User: How does an antibody grip a surface that mixes charged side chains with greasy ones? The target is PilM, a type IV pilus biogenesis protein from Rosenbergiella, and the binder is an Fv, numbered sequentially along each chain.

Target: MRSAEYDARYIVDYVDEISELQYKYPELPITEIPSLIKEKEAIRIFHVSSDEKLYLWVNNEDSLYSSLNDALGGSLVLGYYKQGVILNSFGSIVDARPPQGITEGSLVIIFRN

Starting binder: VH: QVQLVQSGAEVKKPGSSVKVSCKASGGRLIFYEYSWVRQAPGQGLEWMGGILLILDTINYAQKFQGRVTITADESTSTAYMELSSLRSEDTAVYYCARFRQLEKLEIFWGQGTLVTVSS VL: DIVMTQSPDSLAVSLGERATINCKSSQSPLYSSTGKPALAWYQQKPGQPPKLLIYWASTRASGVPDRFSGSGSGTDFTLTISSLQAEDVAVYYCQQFRNRVWTFGQGTKVEIK

A model of the two together, with the target as the first chain:
């Protein structure tokens, strides 16, 4: 059985793996870390880098935003990709110039370097 | 400039072992994949295995499983490949390569180490 | 393990003519997280280590002349030299490197006809 809570846990485990390497090796740019980590097969997590930021994105599903927001505790930027910007759940712009290639309507997690 | 300097040529008898070193300059060794590729005279490229220390990951080609040991020492910036139970078929040039999979793929090769196995 | 099969084993081409080398993998070397095939092409001249030509199946490495191009997807990949030059006489190898396990094709020797 797969739910937004299970999917959120997989995504958080991936985020934690990135964060742990960044903390342990601060000289390692955040944009390089996904190339080191083994690809997760249970859920597709996409990534792209721009302006020394790492963007992780996944296909949206019901309740996933709220599950991720709770699990991440506000330590990272979370939003939706819509028409060339990233918006929070209130419709405010949290990133005005995300890179090309993010799928419309996706959930996006942003790491700063 | 990244440079990989390998240990010198070796002549070995069948049944013995050889350990080839690959000293790297530039960057911390733990952040890069170090692979070993051999090439017998007149033959193609044959991957033996590789190591990525930051993840404690070592992979061996199935053909060499049980005979090859790949290690690395961050304090000396040196990767090693040891091949045991040598046979005449192991006569080859052994290359180390530093590999990084970014948006741009980067690979740097050592100069190669000739290992000759003869009775 | 992914098996890489090149064809042909050797190829004789007149100066200025097109050379085409094929590489088939036993399974796709695709990274689903980036949509990029973990596939590269190398050139090797006698007494030298291999030189990277193409990576991600179609991206030309820095300093590689425009006459070299890579194409393909799934399990079928092609290296094309659009106008063979004298300095292109070499052995060419395809390589897959997905999940830090490498496999080389057996090589294709390219000669002037």
């Amino acid at each position: 059985m797969r739910s937004a809570e299970y999917d959120a846990r997989y995504i958080v485990d991936y985020v934690d793996e990135i964060s742990e390497l960044q903390y342990k090796y601060p000289e390692l740019p955040i944009t390089e870390i996904p190339s080191l980590i083994k690809e997760k097969e249970a859920i597709r997590i996409f990534h792209v880098s721009s302006d020394e930021k790492l963007y992780l994105w996944v296909n949206n599903e019901d309740s996933l935003y709220s599950s991720l927001n709770d699990a991440l505790g506000g330590s990272l930027v979370l939003g939706y990709y819509k028409q060339g910007v990233i918006l929070n759940s209130f419709g405010s712009i949290v990133d005005a110039r995300p890179p090309q290639g993010i799928t419309e309507g996706s959930l996006v997690i942003i790491f700063r370097n | 400039q990244v440079q990989l300097v390998q240990s010198g040529a070796e002549v070995k008898k069948p049944g013995s072992s050889v350990k080839v070193s690959c000293k790297a300059s530039g960057g911390r060794l733990i952040f890069y994949e170090y692979s070993w590729v051999r090439q017998a005279p007149g033959q193609g490229l044959e991957w033996m295995g590789g190591i990525l220390l930051i993840l404690d990951t070592i992979n061996y080609a199935q053909k060499f499983q049980g005979r090859v040991t790949i290690t690395a020492d961050e304090s000396t910036s040196t990767a090693y490949m040891e091949l045991s139970s040598l046979r005449s078929e192991d006569t080859a040039v052994y290359y180390c390569a530093r590999f990084r999979q970014l948006e741009k793929l980067e690979i740097f090769w050592g100069q190669g180490t000739l290992v000759t196995v003869s009775s | 393990d992914i098996v890489m099969t090149q064809s042909p084993d050797s190829l004789a081409v007149s100066l200025g003519e097109r050379a085409t080398i094929n590489c088939k993998s036993s399974q796709s070397p695709l990274y689903s997280s980036t949509g990029k095939p973990a596939l590269a092409w190398y050139q090797q001249k006698p007494g030298q280590p291999p030189k990277l030509l193409i990576y991600w199946a179609s991206t030309r490495a820095s300093g590689v002349p425009d006459r070299f191009s890579g194409s393909g997807s799934g399990t079928d990949f092609t290296l094309t030299i659009s106008s063979l030059q004298a300095e292109d006489v070499a052995v060419y190898y395809c390589q897959q490197f997905r999940n830090r396990v490498w496999t080389f094709g057996q090589g294709t020797k390219v000669e002037i006809k």

Expert: Burying greasy groups is favorable, but burying a charge without a partner is costly. The starting heavy chain covers target L21, Y25, L28 and L36 and pairs arginines with E27 and E32, while the light chain gathers around target E39. All structures and binding effects here are computed estimates, untested by experiment. Each mutant is compared with the reference, the best design so far, and residues without a chain label are the target's.

User: With heavy-chain R28S and I30V, would the binder hold the target more firmly?

Expert: No, less firmly, by prediction. Heavy-chain R28 forms a salt bridge with E27, and heavy-chain I30 rests on Y25. Serine has no charge and valine less reach, but the mutant has no reliable modeled placement, so the cause is uncertain.

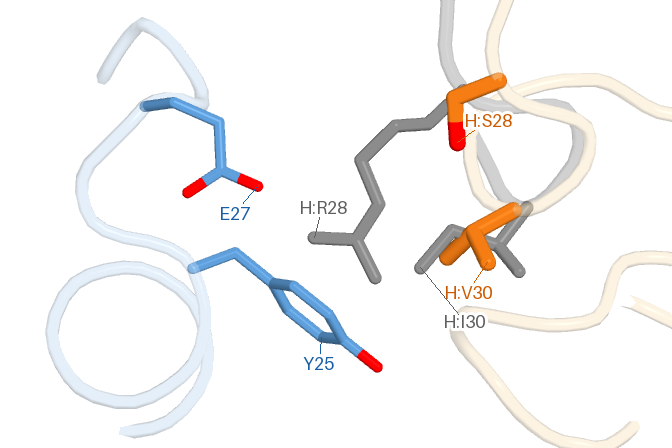
Heavy-chain R28S and I30V near target Y25 and E27, with old side chains gray, new ones orange and target residues blue. Here and below, any dashes link polar atoms that lie close in one sampled model; a bond that most other predictions lack is treated as absent in the text.

User: Quick check on heavy-chain I54V with light-chain S32F: gain, loss, or wash?

Expert: A predicted gain, and this becomes the reference. The valine keeps Y25 and L36 but loses L21. The phenylalanine gives up serine's side-chain hydrogen bond to E39, retaining the backbone bond and the contact with R44. Heavy-chain Q101 also loses its bond to S35. These losses don't explain the improvement, and neither swap can be credited alone.

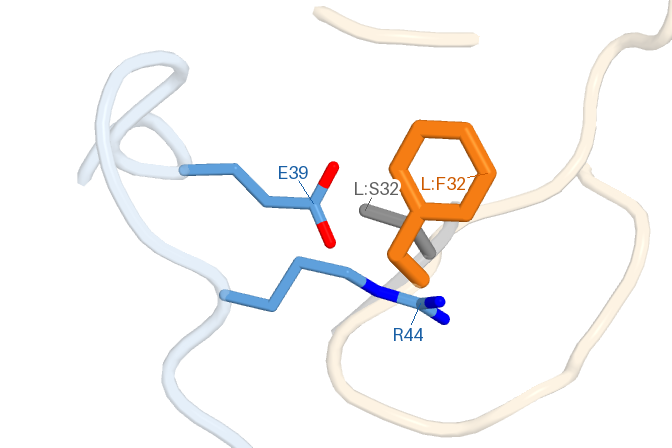
Light-chain S32F beside target E39 and R44.

User: Does binding get worse or better with heavy-chain L52G and light-chain R98K?

Expert: Much worse, the prediction says. Heavy-chain L52 lies against L36, and light-chain R98 pairs with E39. Glycine removes a greasy side chain, and lysine keeps the charge with fewer hydrogen-bond donors. Either could matter, as no dependable complex emerges.

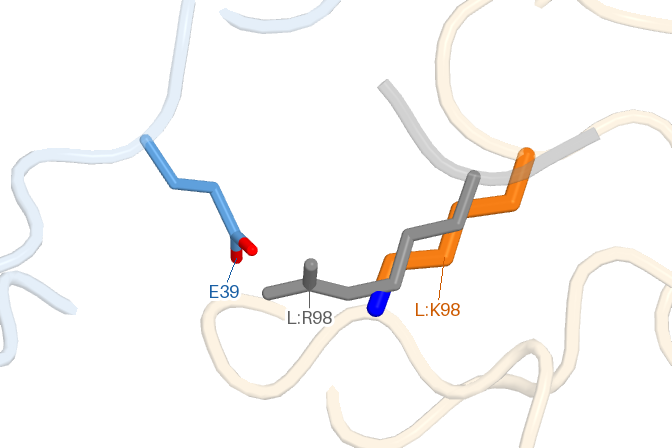
Light-chain R98K beside target E39.

User: If heavy-chain Q101N and L102Y were made, would binding suffer?

Expert: Yes, predicted binding suffers badly. In the reference, heavy-chain Q101 only grazes S35, while heavy-chain L102 leans on E32. A shorter amide and a bulkier ring may fit CDR-H3 poorly, though the mutant's position is too uncertain to tell.

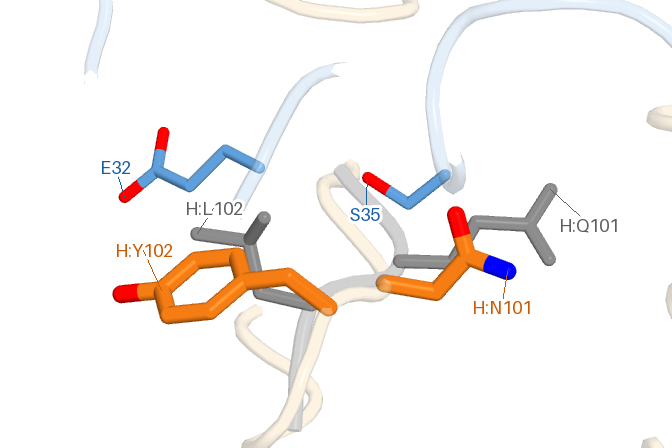
Heavy-chain Q101N and L102Y near target E32 and S35.

User: Is light-chain F32G an upgrade or a downgrade?

Expert: A large predicted downgrade, with no trustworthy binding arrangement. The phenylalanine touches R44, and its backbone bonds to E39. Glycine could still make that bond, so the likely costs are lost side-chain contact and a floppier CDR-L1.

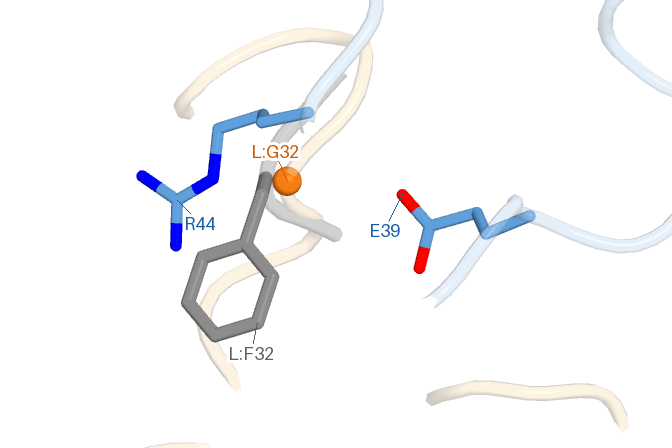
Light-chain F32G beside target E39 and R44.

User: Would heavy-chain L55R with light-chain R100F give a firmer hold?

Expert: Yes, far firmer in the model, making this the new reference. Heavy-chain L55 touches L21, L36 and I37. Arginine there keeps the two leucines and adds a salt bridge to E17, its hydrocarbon stem suiting the greasy patch and its tip the neighboring acid.

At light-chain 100, a hydrogen bond to the L36 backbone gives way to a ring lying across L36, I37 and K38. Light-chain N99 also gains contact with K38 and E39, including a bond to the E39 backbone. Both swaps plausibly contribute.

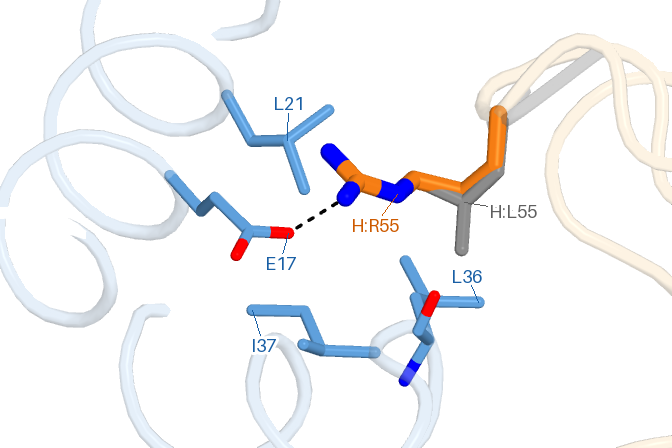
Heavy-chain L55R among target E17, L21, L36 and I37.

User: Heavy-chain R100E with light-chain S33E: gain, loss, or wash?

Expert: A heavy predicted loss. Heavy-chain R100 pairs with E32, while light-chain S33 hydrogen-bonds to E39 and, backbone to backbone, to H47. The mutant has no convincing placement, but each swap puts an acid near a target acid, so repulsion is a reasonable guess.

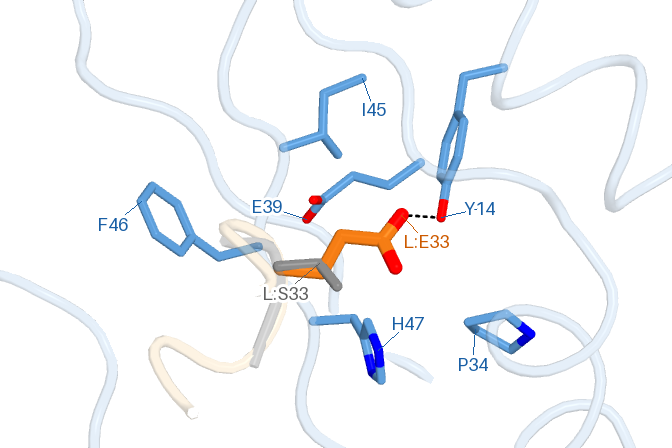
Light-chain S33E near target Y14, E39 and H47.

User: Is binding worse or better with heavy-chain R55K and R100G?

Expert: Far worse, most likely. The lysine preserves the E17 salt bridge and the L21 contact but loses L36, which heavy-chain L102 now touches. The glycine abandons the E32 salt bridge and makes no lasting contact. That missing charge pair is a plausible cause, though the swaps aren't separated.

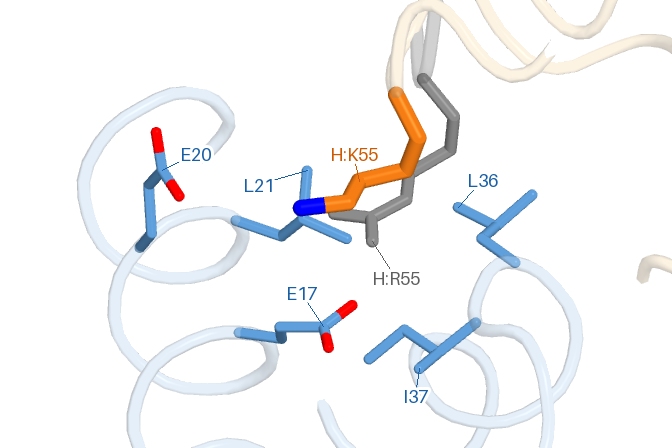
Heavy-chain R55K near target E17, L21 and L36.

User: Would binding suffer with light-chain T34Q and F100N?

Expert: Yes, severely, as modeled. The glutamine only brushes H47, where threonine sits snugly, and the small, polar asparagine loses the ring's hold on L36, I37 and K38. Light-chain R98 and N99 also let go of E39, suggesting that the ring may help seat all of CDR-L3.

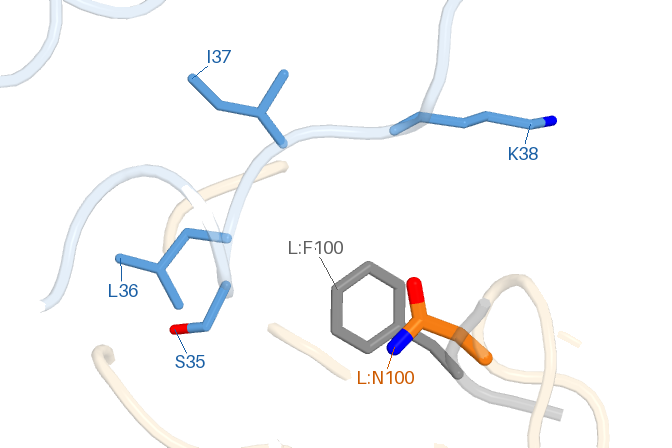
Light-chain F100N near target L36, I37 and K38.

User: Are heavy-chain R28E and L102M together an upgrade or a downgrade?

Expert: A predicted downgrade. Methionine touches E32 as leucine does, but the glutamate loses arginine's salt bridge to E27 and finds no stable partner. The charge reversal looks the likelier culprit.

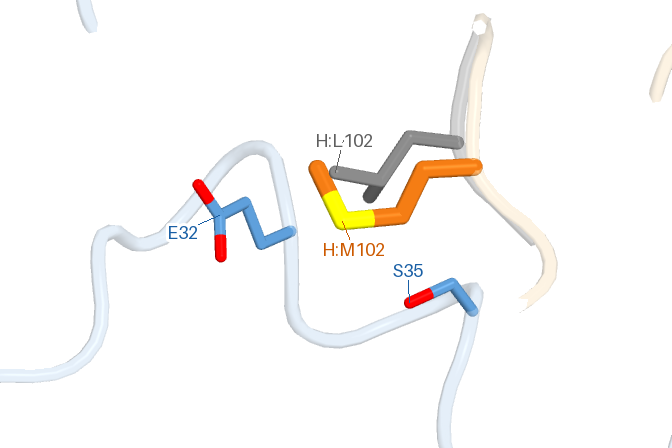
Heavy-chain L102M near target E32 and S35.

User: Would heavy-chain F31Y hold the target more firmly?

Expert: No, about as firmly, by prediction, so the reference stays. Both rings nestle against Y25, E27 and L28, and tyrosine adds a hydrogen bond to E27. That bond may merely repay the cost of taking the polar groups away from water.

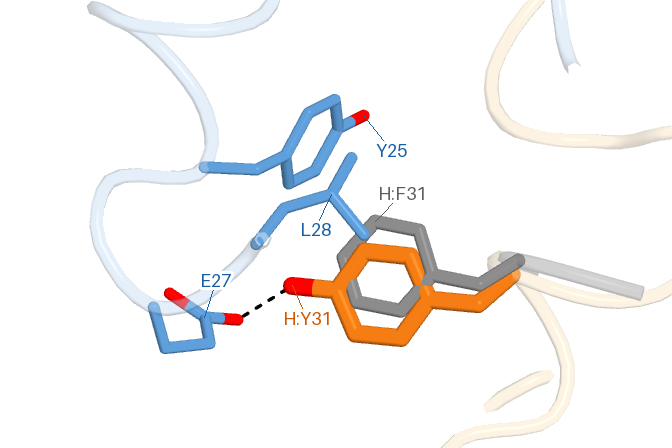
Heavy-chain F31Y against target Y25, E27 and L28.

User: Light-chain Y31P with F32W: gain, loss, or wash?

Expert: A computed loss. Tryptophan keeps phenylalanine's contacts with E39 and R44 and adds E41. Proline, however, only skims E39 and R44, whereas tyrosine rests on E39, and light-chain S33 loses its backbone bond to H47. The loop may shift enough to outweigh the extra contact.

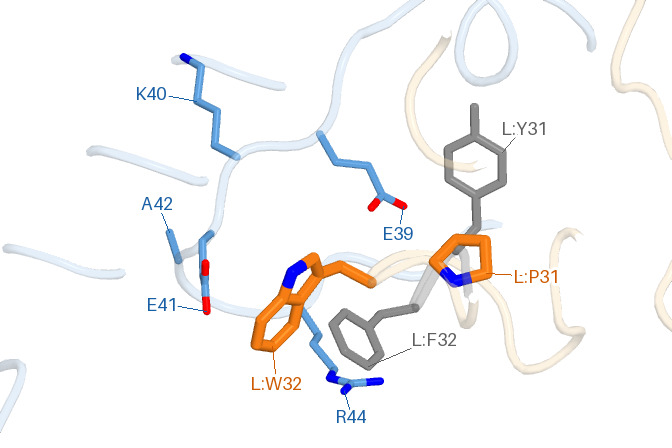
Light-chain Y31P and F32W near target E39, E41 and R44.

User: Does binding get worse or better with heavy-chain N59G and light-chain F100Y?

Expert: Much worse, most likely. The glycine loses only a glancing touch on K38. The tyrosine bonds to the S35 backbone but forfeits the contacts with L36, I37 and K38. Its hydroxyl may pull the ring off that surface, although a looser CDR-H2 could also contribute.

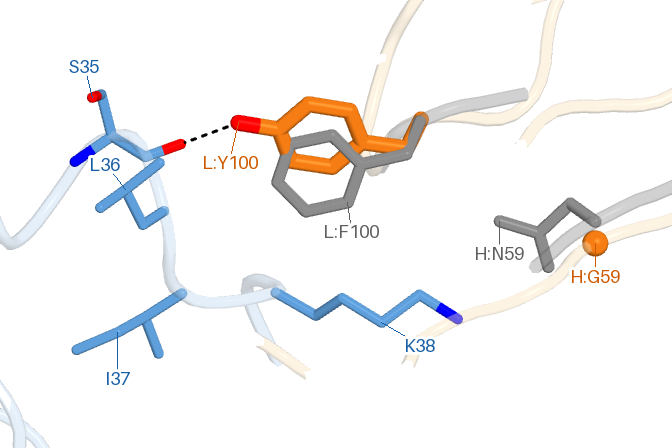
Heavy-chain N59G and light-chain F100Y near target S35, L36, I37 and K38.

User: If light-chain F32S and S33Y were made, would binding suffer?

Expert: Yes, it is predicted to. The restored serine regains its side-chain bond to E39 but loses the ring's packing on E39 and R44. The tyrosine drops its predecessor's side-chain bond to E39, keeps both backbone bonds, touches Y14, E39, I45 and H47, and bonds to the K40 backbone. Those additions don't rescue the pair, and the contacts don't settle why.

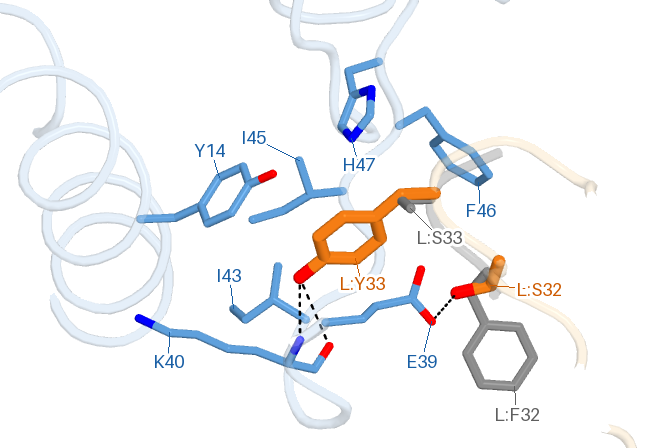
Light-chain F32S and S33Y near target Y14, E39, K40, I45 and H47.

User: Is light-chain S33I an upgrade or a downgrade?

Expert: A steep predicted downgrade. Isoleucine touches Y14 and H47 and keeps the backbone bond to E39, while light-chain F32 picks up A42. Serine's side-chain bond to E39 disappears, as does the backbone pairing with H47. A branched side chain probably hinders the two backbones from meeting.

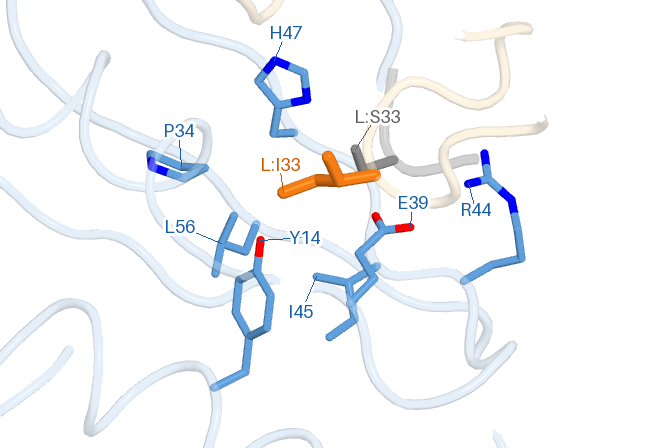
Light-chain S33I near target Y14, E39 and H47.

User: Would light-chain Y31T give a firmer hold?

Expert: No, a weaker one in the model. Threonine scarcely reaches E39, where tyrosine makes solid contact. Heavy-chain R55 presses closer to E17, but light-chain S33 trades its backbone bond to H47 for simple contact. Proline's mutant loses that bond too, suggesting that the tyrosine helps position the loop.

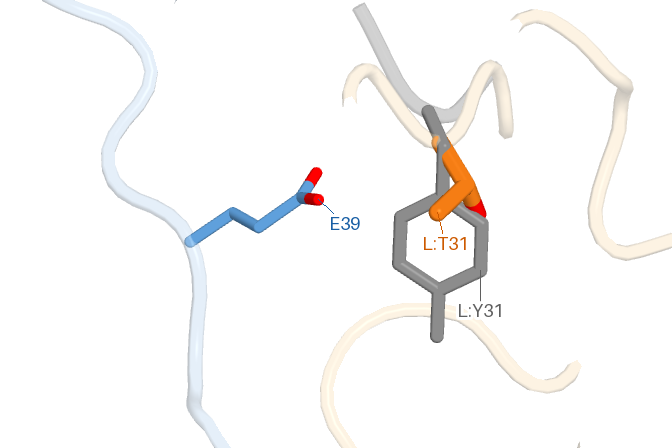
Light-chain Y31T beside target E39.

User: Light-chain S33G: gain, loss, or wash?

Expert: A predicted gain, so it becomes the reference. Glycine loses the side-chain bond to E39 but keeps the backbone bonds to E39 and H47. Light-chain Y31 now hydrogen-bonds to H47, and heavy-chain Q101 settles against S35, bonding to its backbone. The hydroxyl appears dispensable, and removing it may let the loop fit more closely.

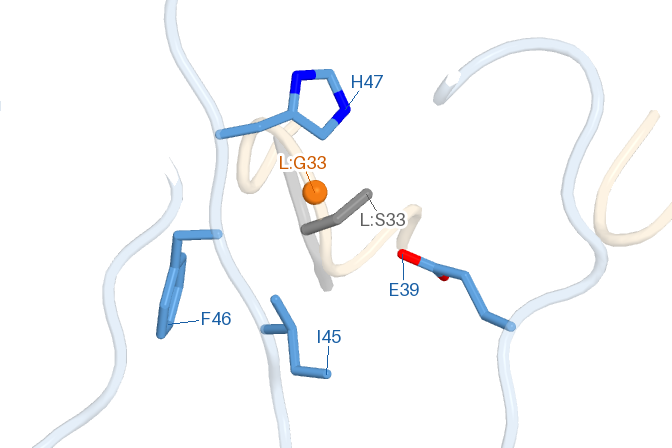
Light-chain S33G near target E39, I45, F46 and H47.

User: Which design comes out best overall?

Expert: That one, carrying heavy-chain I54V and L55R with light-chain S32F, S33G and R100F. Its predicted binding is far better than the starting binder's, and its interface is modeled with confidence.

Final binder: VH: QVQLVQSGAEVKKPGSSVKVSCKASGGRLIFYEYSWVRQAPGQGLEWMGGILLVRDTINYAQKFQGRVTITADESTSTAYMELSSLRSEDTAVYYCARFRQLEKLEIFWGQGTLVTVSS VL: DIVMTQSPDSLAVSLGERATINCKSSQSPLYFGTGKPALAWYQQKPGQPPKLLIYWASTRASGVPDRFSGSGSGTDFTLTISSLQAEDVAVYYCQQFRNFVWTFGQGTKVEIK

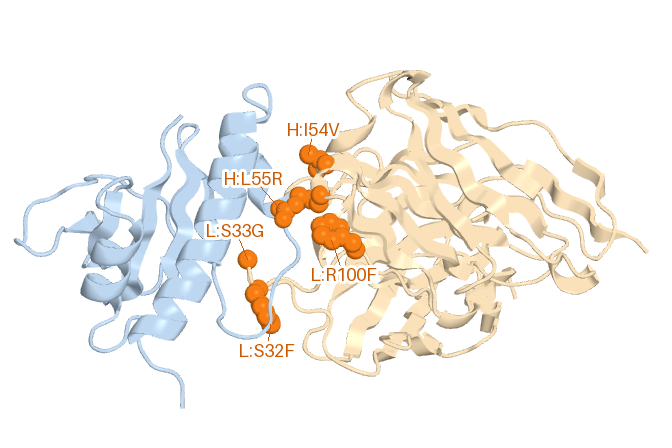
The final complex, with the target pale blue, the binder pale orange and side chains that differ from the start as orange spheres.

User: So what does this target want from a binder?

Expert: The predictions favor a greasy center bordered by positive charges. Arginines at heavy-chain 28, 55 and 100 meet E27, E17 and E32, and light-chain R98 meets E39 and E41. Heavy-chain I30, F31, L52 and V54 cover the patch around Y25, L28 and L36, with tyrosine equally acceptable at heavy-chain 31. Light-chain 100 does best with phenylalanine across L36, I37 and K38.

In CDR-L1, the models prefer aromatic rings at 31 and 32, followed by glycine at 33, whose backbone bonds to E39 and H47. They disfavor bulk at light-chain 33, glycine at light-chain 32, polar replacements for light-chain F100, and acids facing the target's glutamates, though several of these lessons rest on paired swaps. An extra hydrogen bond or contact is no guarantee of better predicted binding, especially when existing packing or backbone pairing is lost.